# Designing a minibinder against ClpS

The starting design is a 76-residue helical minibinder that lies against the ATP-dependent Clp protease adaptor ClpS from an Acidobacteriota bacterium. Every structure and outcome here is computed, and none rests on a binding measurement.

Target: MSSAVVLPELGEEVFEGEEFRDEKEKLYYVILLNDEDHTYDYVIEMLVDLFGFDEGKAYDHTVEVDKKGHSRLVTLPLAQAERKRDQIHAYGADWRLERSQGAMAALVEPVE

Starting binder: NQIAIEQEENDIEFLKLELIFAERRLARLRKRLKTASEADREHYLERIAAVEKAYAEDEEELKRAKERLRRLRAQQ

A model of the two together, with the target as the first chain:
């Protein structure tokens, strides 16, 4: 039904706001959190790899994380949102960057 | 019923996108492997293997989801 499913990018940010779920799945944000151990290039590459964003959209999210401390990446049902969070956590540090201690962090929070 | 059908349809679309993303990531990793130093080769091979495993699991899951959808529609 939703025309928002556009290859090759993961999901629209928000379904229609007042569509209260009488029987549909509850939705969750996947939220990327800032840390100081990752460059802009790392974040952009990760977002393109995991979420299928074009570089412009990935850059915009990267700026938002840098300036506001976090960014809402997508809105998904719980299991899918948790899977994307886990992918972020498993993306790893830069493959040989000595300063990087691991992946970035993400949260899954209910849409309200 | 219709709710179960819609849930399977959503899952199928999600899995199709995940497969596309994995294909793109594999292409990027393999390109980097071609120019990688010997010290970095094992790292790229490990990453490629992990993405390949996830890809295969998603292919299997997609197959099962499509079959479940067919059965649900036949019951309606």
């Amino acid at each position: 039904m939703s025309s928002a499913v556009v290859l090759p990018e993961l999901g629209e940010e928000v379904f229609e706001g007042e569509e209260f779920r009488d029987e549909k799945e509850k939705l969750y944000y996947v939220i990327l959190l800032n840390d100081e151990d990752h460059t802009y290039d790392y974040v952009i590459e990760m977002l393109v790899d995991l979420f299928g964003f074009d570089e412009g959209k990935a850059y915009d999210h990267t700026v938002e994380v840098d300036k506001k401390g976090h960014s809402r990446l997508v809105t998904l049902p719980l299991a899918q949102a948790e899977r994307k969070r886990d992918q972020i956590h498993a993306y790893g540090a830069d493959w040989r960057l000595e300063r990087s201690q691991g992946a970035m962090a993400a949260l899954v929070e209910p849409v309200e | 019923n219709q709710i179960a059908i819609e849930q399977e349809e959503n899952d199928i679309e999600f899995l199709k996108l995940e497969l596309i993303f994995a294909e793109r990531r594999l292409a990027r990793l393999r390109k980097r492997l071609k120019t990688a130093s010997e010290a970095d080769r094992e790292h790229y091979l490990e990453r490629i293997a992990a993405v390949e495993k996830a890809y295969a699991e998603d292919e299997e899951e997609l197959k099962r989801a499509k079959e479940r959808l067919r059965r649900l529609r036949a019951q309606q």

The binder's first helix makes most of the contacts. Its F14 and E18 sit against the target helix bearing R83 and K84, while its F21, R25 and R28 lie around target residues D49 to G52. From the second helix, D58 pairs with target R83, and D40 and H43 meet target W95.

## 1. E18I

E18I in the binder is expected to lower affinity for the target sharply. The glutamate forms salt bridges with target R83 and K84 and a hydrogen bond with target Q87. Isoleucine can supply none of these, which may be why the candidate cannot be placed reliably on the target.

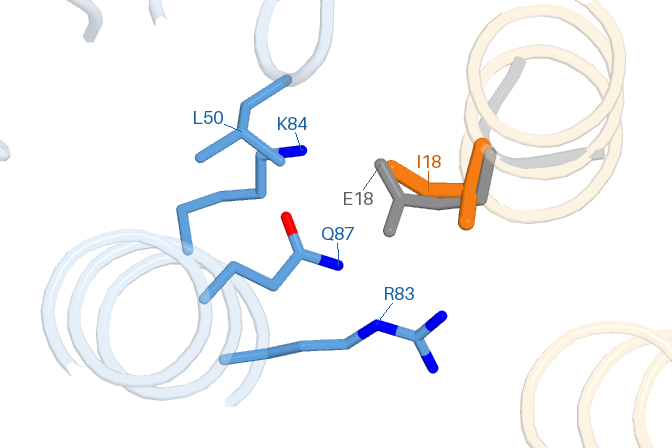
E18I laid onto the earlier pose near target R83, K84 and Q87, with the old side chain gray, the new one orange and target residues blue. Each close-up shows one of several predicted models, with close polar atoms joined by dashes; a bond that most other predictions lack is treated as absent in the text.

## 2. Q7G

Carrying Q7G, the binder is predicted to bind about as well as the best design so far. The glutamine only grazes target E25, and glycine makes no lasting contact, so there seems little to lose. The substitution is not kept.

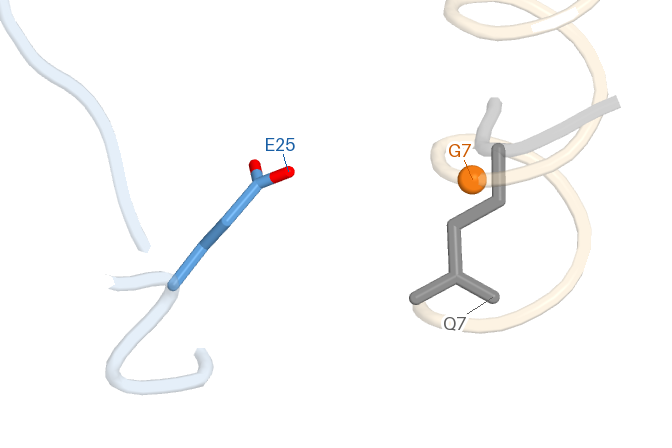
Q7G beside target E25.

## 3. F14L

After F14L, the binder is predicted to show a large loss in affinity. The phenylalanine rests against target L10, Q80, R83 and K84, whereas the leucine candidate has no dependable binding position. Hydrophobicity alone seems insufficient: the long side chains here may need a broad, flat ring to lie against.

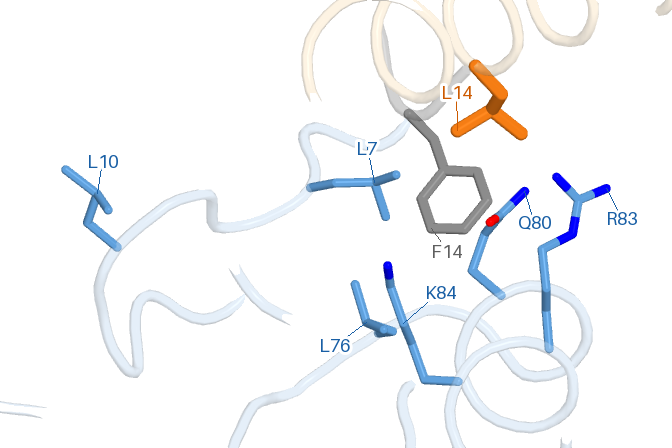
F14L among target L10, L76, Q80, R83 and K84.

## 4. E18L

Judged against the best design so far, E18L confers greatly diminished predicted binding. The model again finds no convincing placement. Leucine branches differently from isoleucine but likewise offers no charge to target R83 and K84, suggesting that reshaping a hydrocarbon cannot replace the carboxylate.

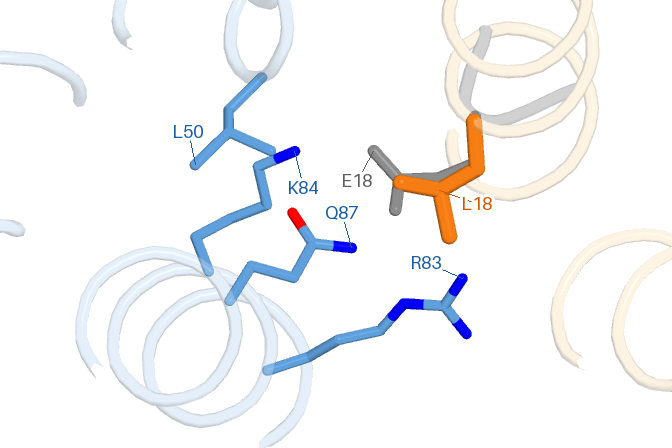
E18L laid onto the earlier pose near target R83, K84 and Q87.

## 5. F14R and R28S

F14R and R28S together are expected to lower affinity severely, and the binder's position becomes uncertain. The first substitution replaces the ring with a positive charge beside target R83 and K84. The second removes a salt bridge to target D49. Either could hurt, and this candidate cannot separate them.

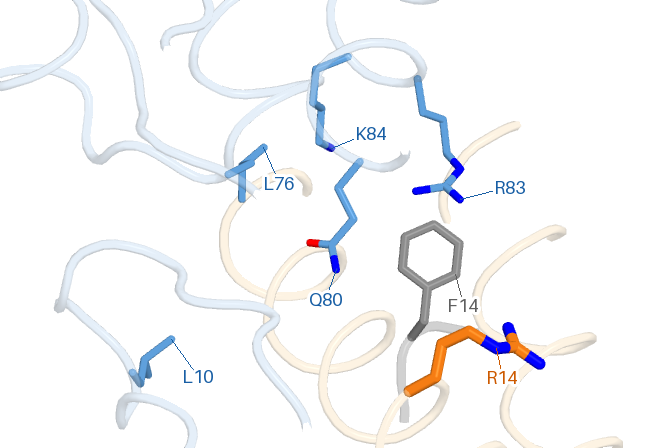
F14R among target L10, L76, Q80, R83 and K84.

## 6. F14N

Carrying F14N, the binder is predicted to be far weaker than the best design so far. No reliable complex emerges. Asparagine is small and polar, and like leucine and arginine it presumably cannot reproduce the ring's fit against target Q80, R83 and K84.

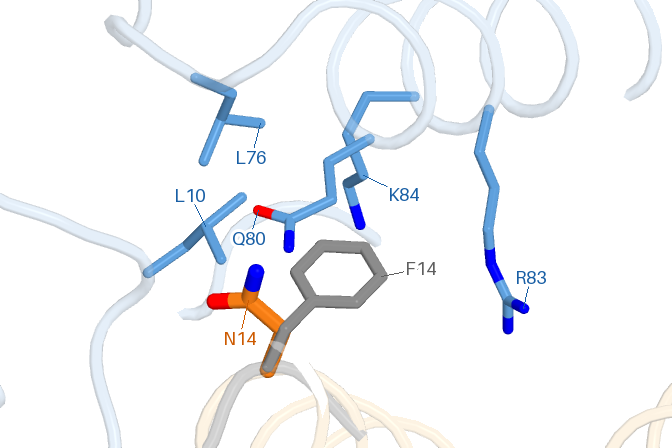
F14N laid onto the earlier pose near target Q80, R83 and K84.

## 7. E18D

After E18D, the binder is predicted to show a steep loss in affinity. Aspartate keeps the salt bridges to target R83 and K84 and the hydrogen bond to Q87, but no longer nestles against R83. Binder F14 also loses its hold on target R83 and K84, meeting L76 instead. Being one methylene shorter, aspartate may reach its partners only at a cost to nearby packing.

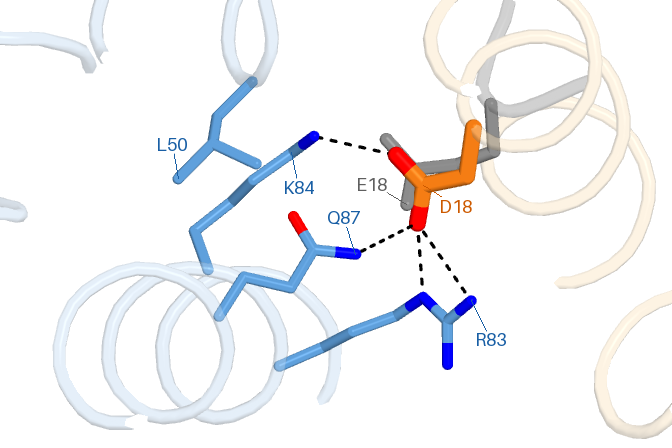
E18D near target R83, K84 and Q87.

## 8. E13A

Judged against the best design so far, E13A confers essentially no change in predicted binding. Neither side chain engages the target consistently. Binder R25 loses contact with target Y91, at no evident cost. The starting design remains the best so far.

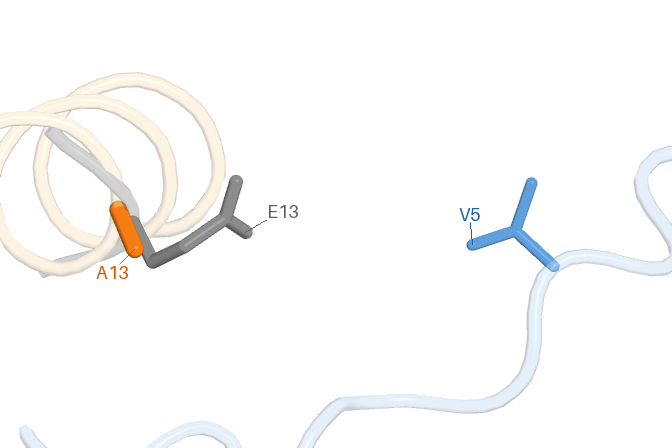
E13A near target V5.

## 9. Q7S

Q7S in the binder is expected to leave affinity roughly intact. The faint contact with target E25 disappears and the binder settles differently. As with glycine, the result suggests that this position contributes little, and the substitution is set aside.

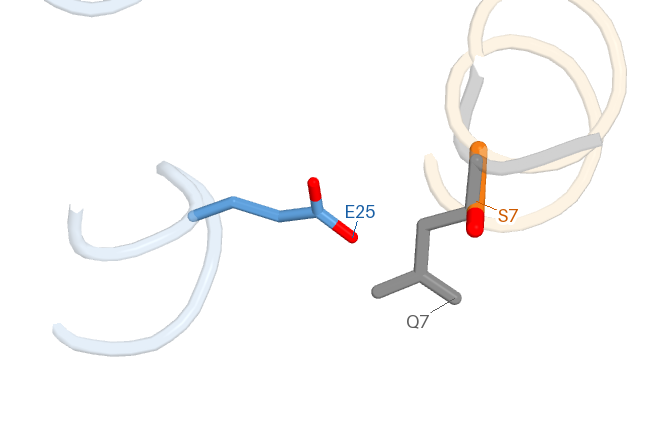
Q7S beside target E25.

## 10. R25W

Carrying R25W, the binder is predicted to bind more strongly than the best design so far. Arginine lies against target D49 and Y91. Tryptophan keeps both contacts, extends to target L50 and forms a hydrogen bond with D49. Its indole plausibly suits this mixed patch by combining a broad nonpolar face with an NH donor. R25W is carried forward.

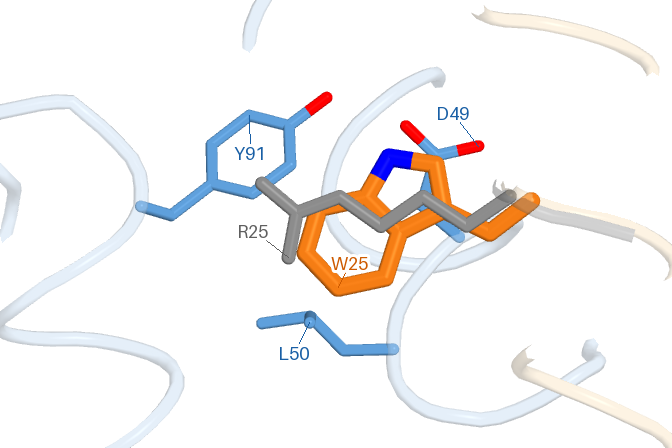
R25W among target D49, L50 and Y91.

## 11. F21V

After F21V, the binder is predicted to show a gain in affinity over the R25W design. There, phenylalanine contacts target F51 and G52. Valine meets target L50 instead, and the binder repositions. The compact side chain may let the helix seat more comfortably. F21V joins R25W in the best design so far.

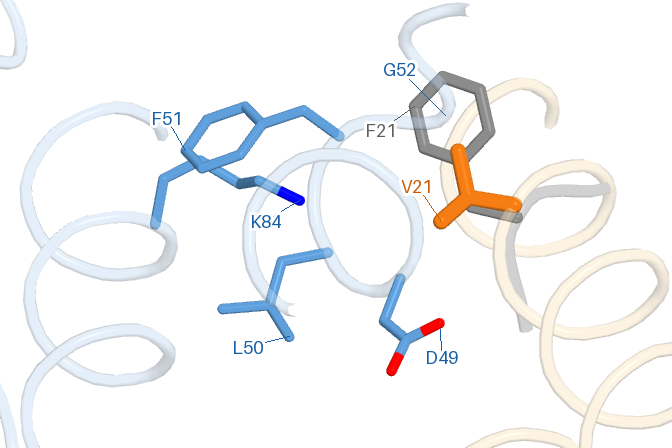
F21V near target L50, F51 and G52.

## 12. E18D

Judged against this updated design, E18D confers much weaker predicted binding. Aspartate retains its packing and salt bridge with target R83 but loses K84 and Q87. The binder moves, and its D40 gains a hydrogen bond to target W95. In both backgrounds, charge without glutamate's reach appears inadequate, so E18 stays.

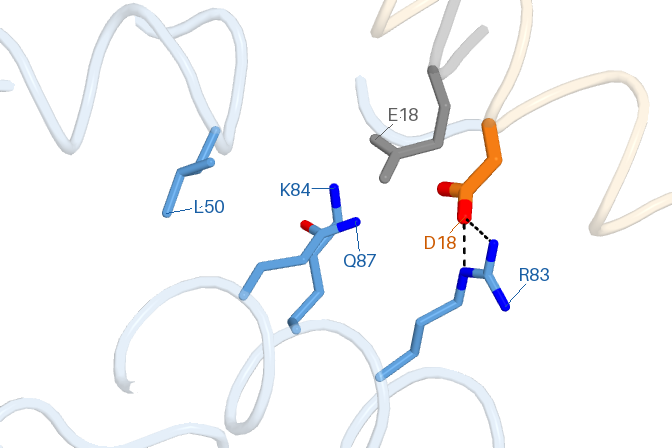
E18D near target R83, K84 and Q87.

## 13. N1S

N1S in the binder is expected to leave affinity about the same. The modelled placement changes, but neither residue at this end of the chain holds on to the target. The substitution is not adopted.

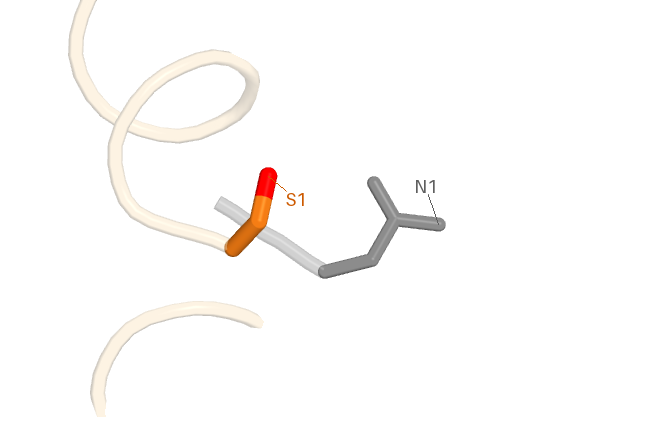
N1S, with no target residue close enough to be drawn.

## 14. D58E

Carrying D58E, the binder is expected to be on a par with the best design so far. Either acid forms a salt bridge with target R83. Binder E61 now pairs with that arginine too, while binder E18 loses contact with it. The acids appear to trade a shared partner without net benefit, and D58 is retained.

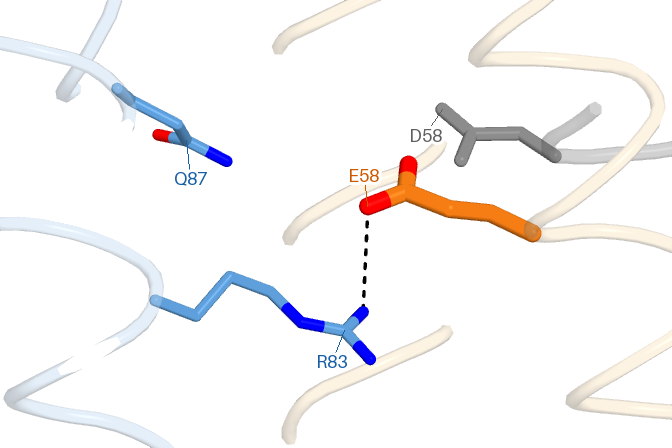
D58E near target R83 and Q87.

## 15. D40Y and R47N

After D40Y and R47N, both in the second helix, the binder is predicted to show a gain in affinity. In the best design so far, D40 has no persistent target contact, whereas the new tyrosine lies against target W95. R47N gives up a contact with target Y91. Aromatic packing is a plausible source of the gain, but neither substitution is tested alone. Both are carried forward.

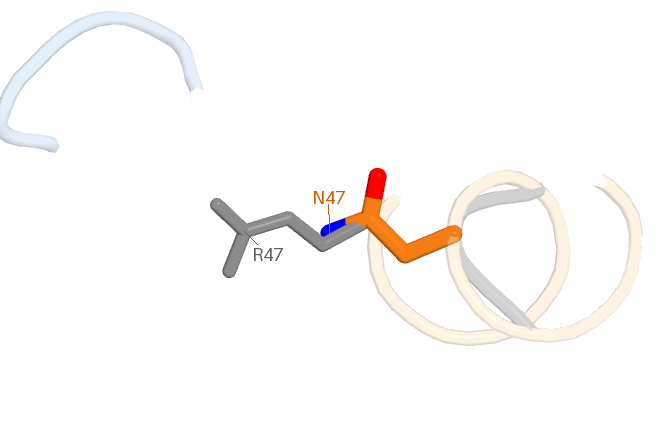
R47N, with the old binder laid onto the new pose and no target residue close enough to be drawn.

## 16. V21A and R24F

Judged against the best design so far, V21A with R24F confers far poorer predicted binding. In that design, binder V21 contacts target V14, F15 and L50, while binder R24 lies against target V14 and hydrogen bonds to the backbone of target E12. Alanine merely brushes target D49, and phenylalanine finds no stable partner. The binder shifts, its F14 leaves target L76, and its Y44 gains a hydrogen bond to target W95. Either substitution could account for the loss, and neither is kept.

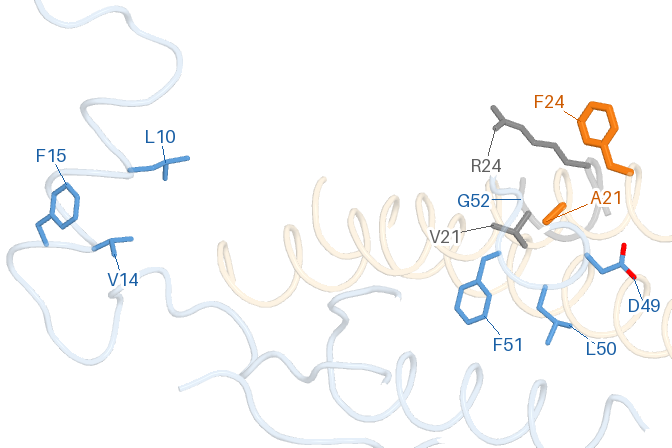
V21A and R24F near target V14, F15, D49 and L50.

## 17. V21A

V21A alone is expected to lower affinity greatly. Alanine loses target V14 and F15, only skims D49 and L50, and the binder is displaced. This substitution is thus enough for a large loss, leaving the effect of R24F unresolved. Valine seems to fill a space that alanine leaves empty and phenylalanine may crowd.

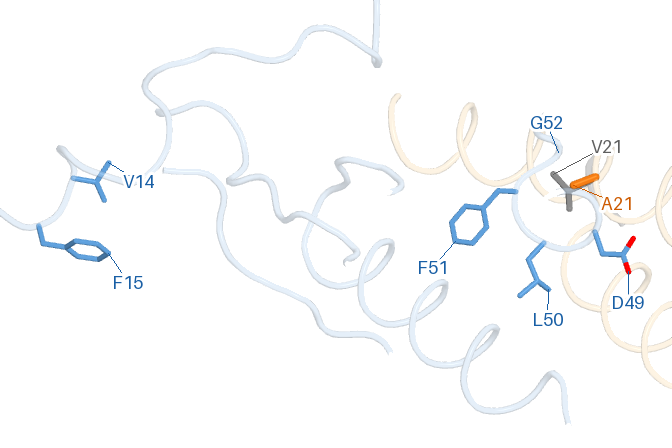
V21A near target V14, F15, D49 and L50.

## What the target wants from a binder

The best design overall is candidate 15, carrying F21V, R25W, D40Y and R47N. It is predicted to bind far better than the starting design, and its interface is modelled with confidence.

Final binder: NQIAIEQEENDIEFLKLELIVAERWLARLRKRLKTASEAYREHYLENIAAVEKAYAEDEEELKRAKERLRRLRAQQ

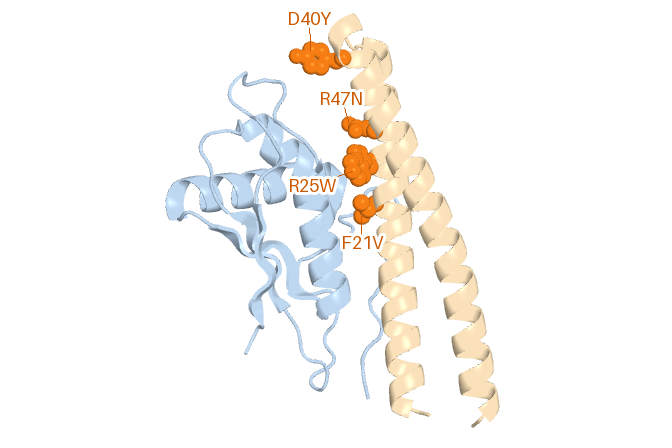
The final complex, with the target pale blue, the binder pale orange and the side chains that differ from the start as orange spheres.

The predictions favor phenylalanine at binder position 14, against target F15, L76, Q80, R83 and K84, and glutamate at 18, long enough to engage target R83, K84 and Q87. They favor a compact hydrophobic side chain, valine, at 21, against target V14, F15 and L50, and tryptophan at 25, across target D49, L50 and Y91. Tyrosine at 40, against target W95, is favored in combination with asparagine at 47.

Around this core, binder L17 and R24 contact the target's N-terminal loop, binder R28 and R32 pair with target D49, and either acid at 58 serves target R83. Binder positions 1, 7 and 13 tolerate the substitutions tried. The predictions argue against losing the ring at 14, shortening or neutralizing the acid at 18, and shrinking 21 to alanine.